Reshaping a nanobody against a protein adenylyltransferase

The target was a protein adenylyltransferase, or possibly one domain of it: MKVNKEHLFKKIISLIKKHGVKKVAIFGSYARGEEKPKSDIDILVEFSERKSLLDIVGIEQELSDALGMKVDLLTEKSISPYLIGRIKKEMKVIYE

The starting binder was this nanobody, with residues numbered sequentially along each chain: EVQLVESGGGLVQAGGSLRLSCAASGFTFSDAHMGWYRQAPGKQRVVVASINNDGDAYYANSVKGRFTISRDNAKNTVYLQMNSLKPEDTAVYYCARLRFGGARISRSWGQGTQVTVSS

A model of the two together, with the target as the first chain:
Amino acid sequence: MKVNKEHLFKKIISLIKKHGVKKVAIFGSYARGEEKPKSDIDILVEFSERKSLLDIVGIEQELSDALGMKVDLLTEKSISPYLIGRIKKEMKVIYE
Amino acid sequence: EVQLVESGGGLVQAGGSLRLSCAASGFTFSDAHMGWYRQAPGKQRVVVASINNDGDAYYANSVKGRFTISRDNAKNTVYLQMNSLKPEDTAVYYCARLRFGGARISRSWGQGTQVTVSS
């Protein structure tokens, strides 16, 4: 059974905004429309302020718990040129 | 090579306590961020607690107030004190080393230790 993607994306936005974000995008299988019921959701985030490793661990798990799915959170600051190029080809910005 | 060896798991009655230990080698432990994760059958592996090199800790809401993560840099060991255990805490518990060198968290895992809480 497929998840309503607009509802999912709005829920992601509502959960992550409280942590101070400039931009949120979906990439990977959910952006390509290739997701399966057990697929992880890949989220690219630009935070308004620098976050510690402990903060990121907490935010990633909070999203996973609330969504009932594994969340793979990618922060934009240290993305390799190869990875960012692939992400930008497919990503869907859901909040900016 | 990173090696993480968990111990201290077992069978315990609800309301009881256990203390897990994770002996670490293959990296500079005093600089490392460490965590405890757990995986119940058929579920995803989820964070229980994490601790940075300064000793600051994060706890999942489900364990806050009951579990305490700590570290002993002289022994290269991270601990999880689990109090007021519930059947819902039943899982394989994994020690992890956390790195943030790229855009995402990277985790190295131990083999896990079984914790079973009977009602």

All the structures and binding outcomes here were computed, not measured.

The first candidate, Y58E+A103M+R104Y, was predicted to make the nanobody a far looser binder. In the starting design, Tyr58 in the CDR2 loop rested against the target's Val57 and Gly58. In CDR3, Ala103 lay against target Leu74 and Ile79, while Arg104 formed a salt bridge with target Asp72. The variant could not be placed reliably. Losing that charge pair may have hurt, but the three swaps could not be judged separately.

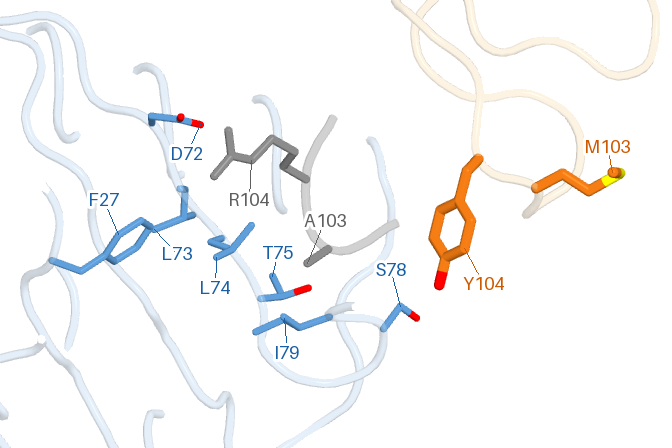
R104Y and A103M overlaid on the earlier pose near target Asp72, Leu74 and Ile79, with old side chains gray, new ones orange and target residues blue. The close-ups each come from a single predicted structure, whose polar contacts are dashed; the discussion ignores those that don't recur across predictions.

Carrying S50Y, the nanobody was modelled as a much weaker binder than the current lead, still the starting design. Its Ser50, in CDR2, only grazed the target's Leu54 and Val57. No dependable pose emerged with tyrosine, perhaps because a large ring could not fit where the small serine had been.

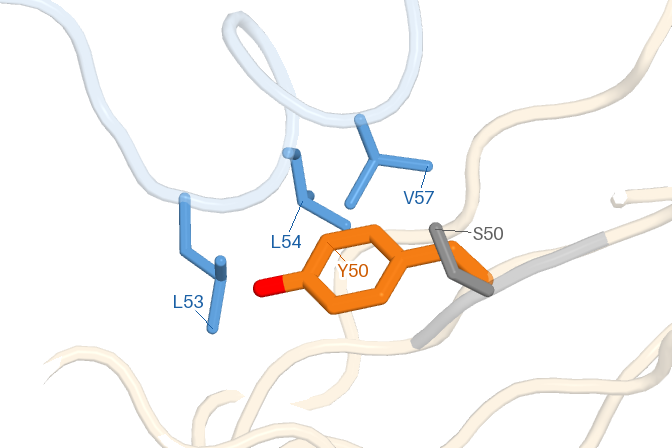
S50Y overlaid on the earlier pose, beside target Leu53, Leu54 and Val57.

Introducing A57T+R99W+F100L gave no real shift in predicted binding. The binder's Thr57 brushed target Leu54 as alanine had, and Trp99 just reached target Leu53, where arginine had made no lasting contact. In CDR3, Leu100 kept phenylalanine's hydrophobic contact with target Leu53 but lost the one with Thr75. Binder Tyr58 also slipped off target Val57. The swaps were not kept.

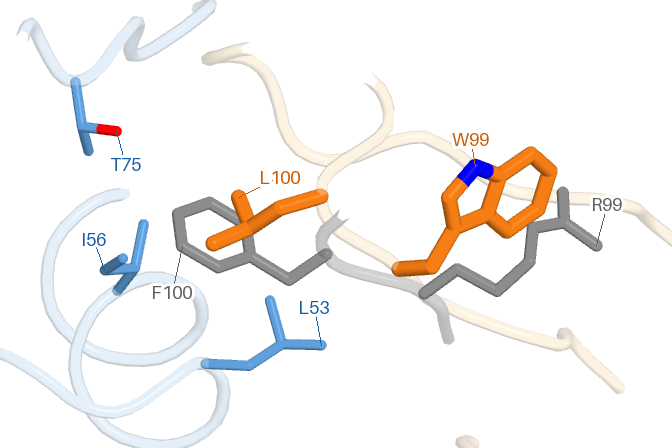
F100L and R99W with target Leu53, Ile56 and Thr75.

The R99W+F100L+S106A variant seemed, by prediction, to bind about as strongly as the current lead, which stayed in place. Binder position 106 made no consistent contact as serine or alanine, and Trp99 again only skimmed target Leu53. Leu100 now lay against target Leu53 and Ile56, while Tyr58 once more lost target Val57. Together, these two candidates suggested that position 100 could manage without an aromatic ring.

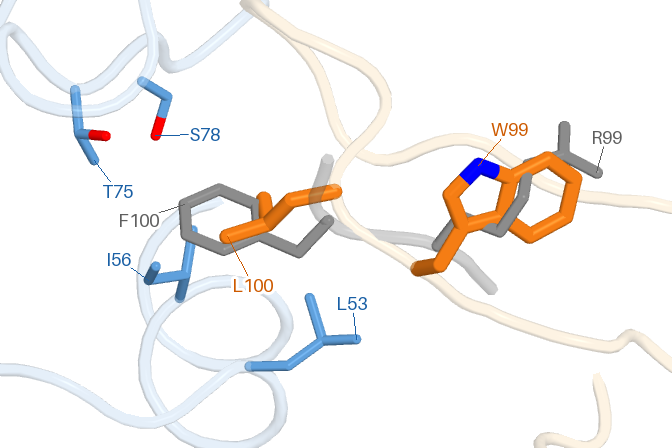
F100L and R99W with target Leu53, Ile56, Thr75 and Ser78.

D56I+G102L+R107G appeared to leave computed affinity far lower. The binder's Asp56 and Gly102 had only glancing contacts, with target Leu54 and Ser78 respectively, but Arg107 had formed a salt bridge with target Glu60. Glycine cannot make that bridge, and leucine at 102 may have constrained CDR3. With no trustworthy pose, the cause remained uncertain.

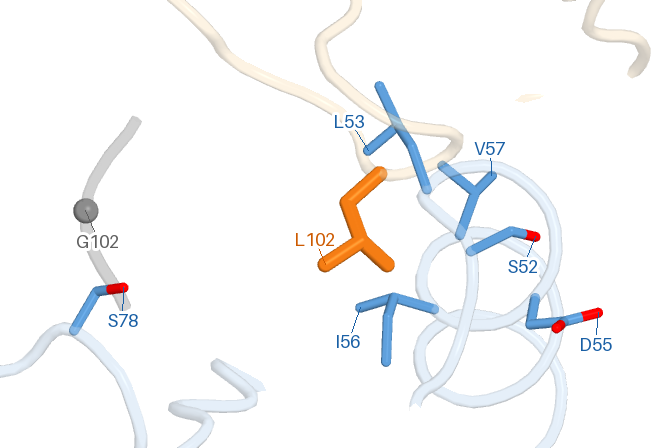
G102L overlaid on the earlier pose, with target residues including Leu53, Ile56 and Ser78.

Following H33F, the modelled complex was much less stable. The binder's His33, in CDR1, had sat against target Leu53, and the variant found no reliable placement. Phenylalanine might seem a natural partner for leucine, but it is larger than histidine and lacks its polar atoms, and either difference could have mattered.

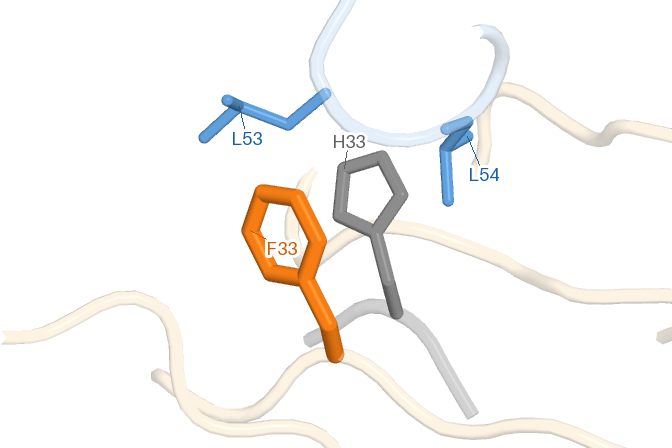
H33F beside target Leu53 and Leu54.

Y58W+F100L+R104I made for a looser predicted binder than the current lead, with no well-defined pose. It enlarged the ring facing target Val57 and Gly58 and removed the arginine paired with target Asp72. Since F100L had been tolerated in other combinations, the swaps at 58 and 104 were the likelier causes.

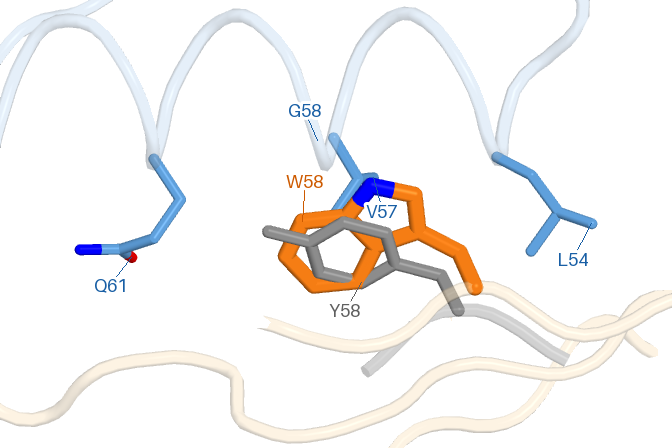
Y58W with target Leu54, Val57, Gly58 and Gln61.

With F100V alone, the nanobody was expected to be a weaker binder. Its Phe100 had reached target Leu53 and Thr75, whereas the valine variant could not be positioned with confidence. Valine is shorter than leucine and branches next to the backbone, so this position probably needed reach as well as hydrophobicity.

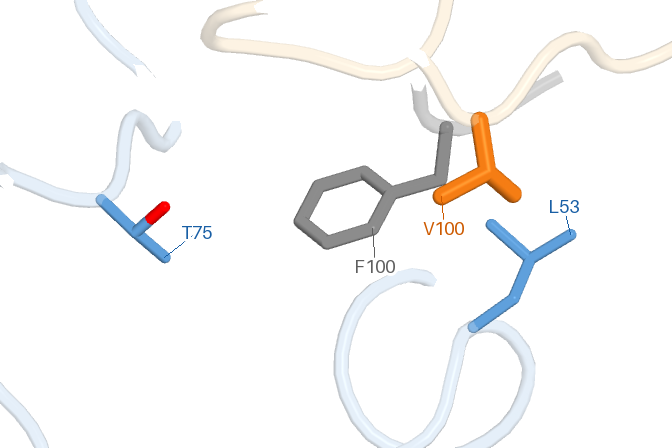
F100V beside target Leu53 and Thr75.

Introducing A103G brought an improvement in predicted binding. Without its methyl group, this CDR3 residue no longer leaned on target Leu74 and Ile79, but its backbone hydrogen bonds to target Thr75 survived. The lost contacts do not explain a gain, although glycine's flexibility may have let those bonds form with less strain. This candidate became the current lead.

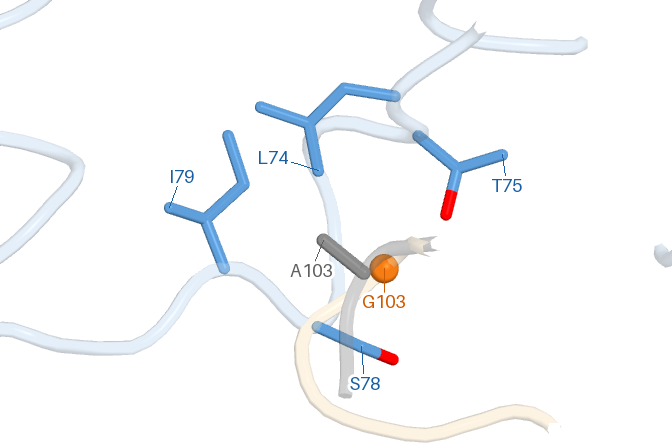
A103G with target Leu74, Thr75, Ser78 and Ile79.

Built on that lead, the Y58K variant was predicted to bind far more strongly. The binder's Tyr58 had by then been resting only on target Gly58. Lysine instead lay along target Leu54 and Asp55 and formed a salt bridge with Asp55. Its hydrocarbon stem and positive tip plausibly suited a helix that offered a leucine beside an acid. Elsewhere, binder Ser50 and Ile105 gained contact with target Leu54 and Glu60 respectively, while framework Gln44 stopped pressing against target Lys70. Y58K joined A103G in the current lead.

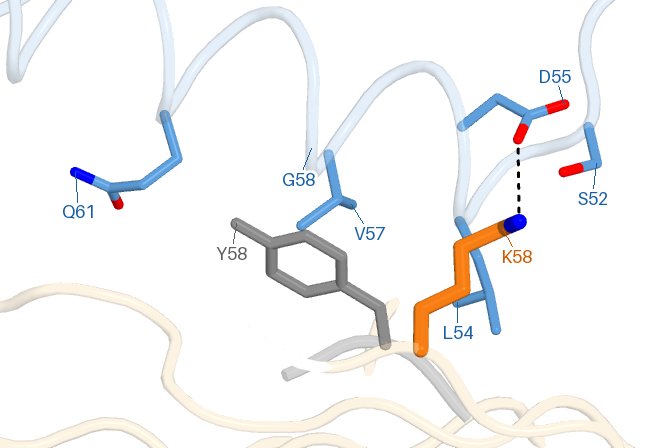
Y58K with target residues including Leu54, Asp55 and Gly58.

D56S seemed to leave predicted affinity about where it was. Both aspartate and serine at this CDR2 position only brushed target Leu54, suggesting that the charge mattered little. Binder Gln44 regained its contact with target Lys70, but the swap was not carried forward.

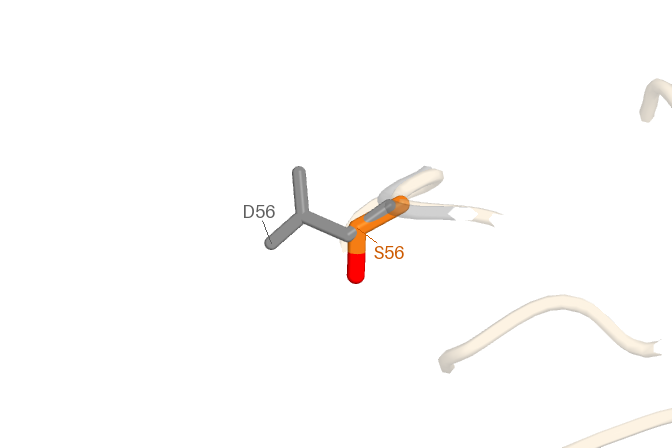
D56S, with no target residue near enough to be drawn.

After N52I, the computed complex was far less stable. Isoleucine touched target Leu54 just as asparagine had, but other binder residues lost packing: Ser50 against target Leu54, Lys58 against Asp55, and Phe100 against Thr75. The branched side chain may have disturbed the way CDR2 sat on the helix, despite looking like a good match for leucine.

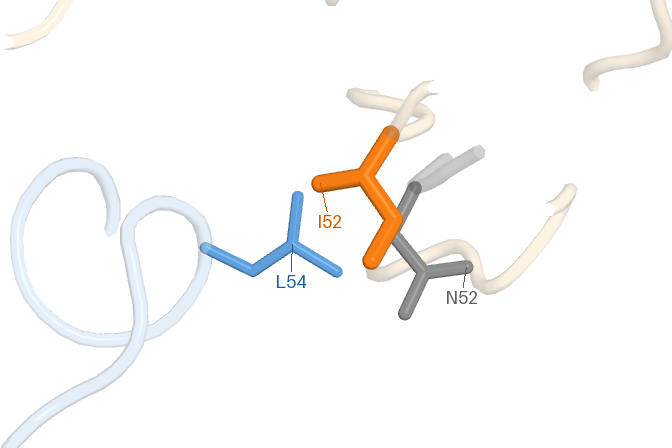
N52I beside target Leu54.

I51V+G102H+R107Y was expected to make the binder much looser than the current lead. Binder positions 51 and 102 kept their faint contacts, the former with target Leu54 and the latter with Leu74, Ser78 and Ile79. The clearest change was at target Glu60, where Arg107's salt bridge gave way to a light touch from tyrosine and binder Ile105 lost its packing. That pointed to R107Y without isolating it.

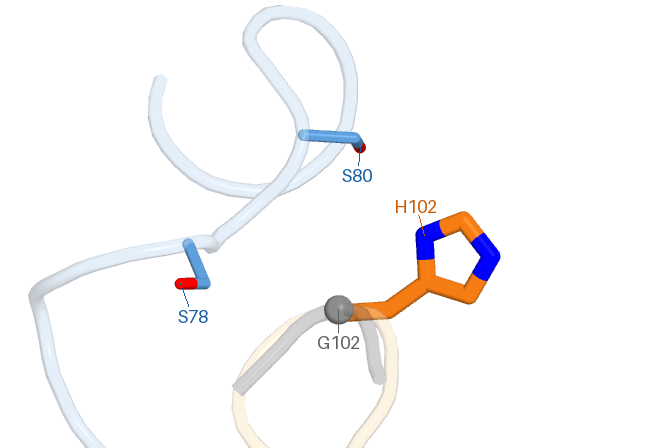
G102H beside target Ser78 and Ser80.

Carrying G103P, the nanobody was a far weaker binder in the prediction. Proline found a contact with target Leu83, but glycine's backbone hydrogen bonds to target Thr75 disappeared. Binder Phe100 also left Thr75, and Ile105 left target Glu60. Proline has no amide hydrogen to donate and restricts the backbone, which probably made it a poor fit for pairing with this target strand.

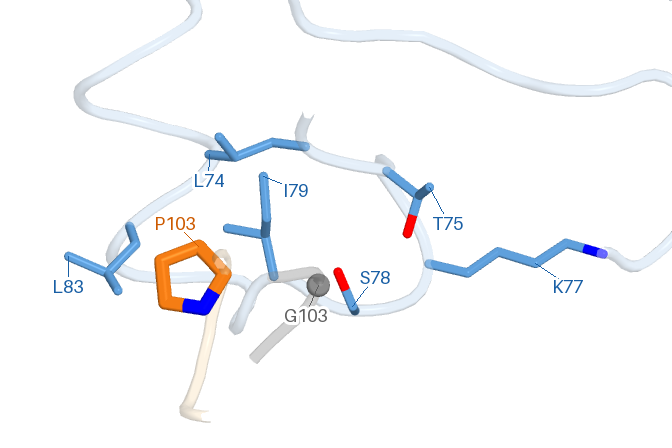
G103P with target residues including Leu74, Thr75 and Leu83.

Putting in K58R+F100L+R107K produced no appreciable shift in modelled binding. The binder's Arg58 still formed a salt bridge with target Asp55, as did Lys107 with Glu60. Leu100 held target Leu53 and Ile56 but not Thr75, and binder Ile105 lost target Leu53. Positive charge at 58 and 107 apparently mattered more than which residue supplied it. The current lead was unchanged.

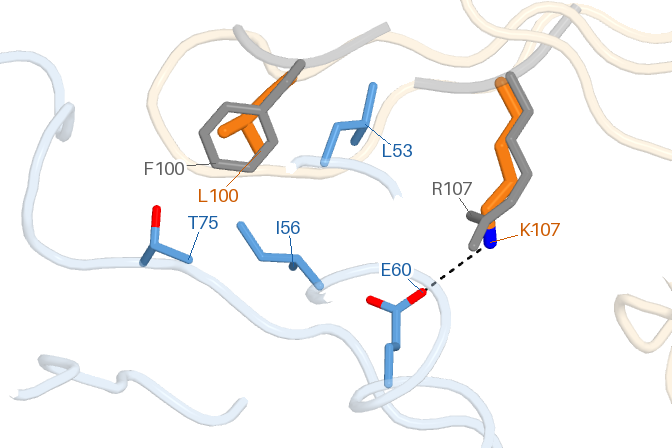
F100L and R107K with target Leu53, Ile56, Glu60 and Thr75.

The H33D+N53S+F100M variant was computed to bind more strongly than the current lead. The binder's Asp33 touched target Leu53 and Leu54, where histidine had packed only against Leu53. Flexible, hydrophobic Met100 kept target Leu53 and Ile56 while giving up Thr75. Binder position 53 had no stable contact before or after, and Gln44 returned to target Lys70. A smaller residue at 33 may have fitted more closely, but no single swap could take the credit. All three entered the current lead.

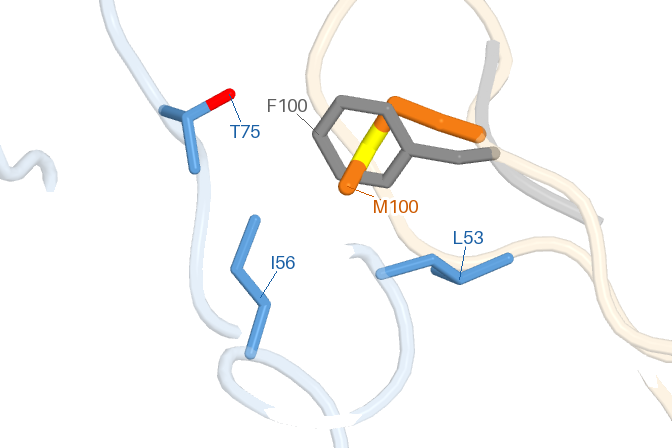
F100M with target Leu53, Ile56 and Thr75.

N52M+G103D+R104Y appeared to leave expected affinity much lower, and gave no convincing pose. It replaced the asparagine against target Leu54, the glycine bonded to Thr75 and the arginine paired with Asp72. Adding an acid while removing a positive charge near that acidic target residue may have been costly, though any of the swaps could have contributed.

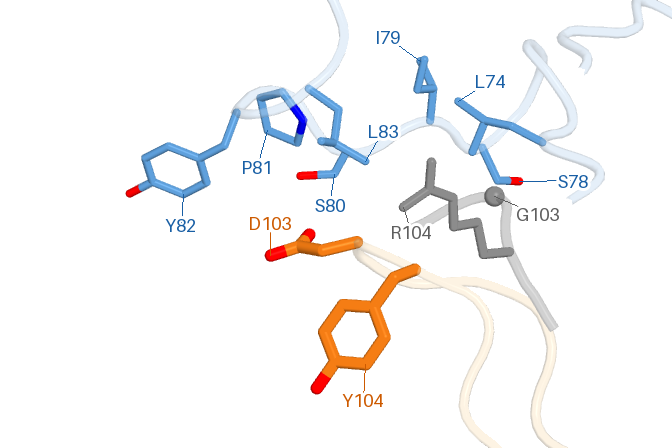
R104Y and G103D overlaid on the earlier pose, with target residues including Leu74, Ile79 and Leu83.

Following I51T, the predicted complex was about equally stable. This CDR2 position only grazed target Leu54 with either side chain, which may explain its tolerance. Binder Ser50 lost its packing against Leu54, and the swap was not kept.

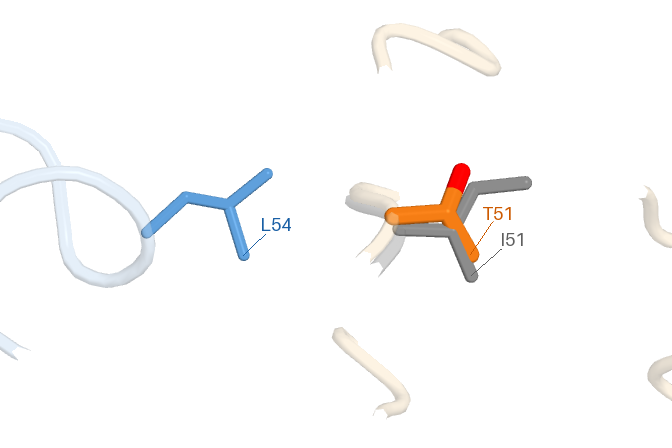
I51T beside target Leu54.

The best design overall carried H33D+N53S+Y58K+F100M+A103G and was predicted to bind far better than the starting nanobody, with a confidently modelled interface.

Its sequence was: EVQLVESGGGLVQAGGSLRLSCAASGFTFSDADMGWYRQAPGKQRVVVASINSDGDAKYANSVKGRFTISRDNAKNTVYLQMNSLKPEDTAVYYCARLRMGGGRISRSWGQGTQVTVSS

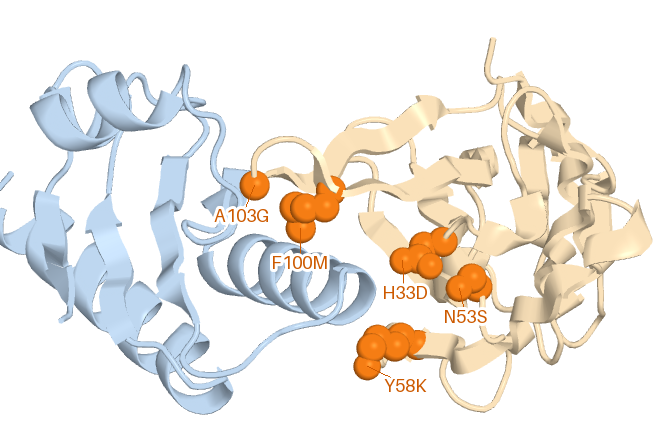
The final complex, with the target pale blue, the binder pale orange and the side chains that differ from the start as orange spheres.

The predictions favored a binder that covered the target's hydrophobic helix residues Leu53, Leu54, Ile56 and Val57. The binder's Leu98, Met100 and Ile105 supplied nonpolar surface there, and position 100 accommodated phenylalanine, leucine or methionine better than the shorter valine. Around target Leu54, the preferred design used compact polar residues: Asp33, Ser50 and Asn52. The framework also took part, with Val46 and Val47 against target Gln61 and Gln44 against Lys70.

Around that patch, the predictions favored positive side chains at binder positions 58, 104 and 107, facing target Asp55, Asp72 and Glu60, with the cleanest evidence at 58. They also favored glycine at 103, its backbone bonded to target Thr75. They argued against proline at 103, phenylalanine at 33, tyrosine at 50 and isoleucine at 52, and every combination that removed the positive charge at 104 or 107 was predicted to weaken binding.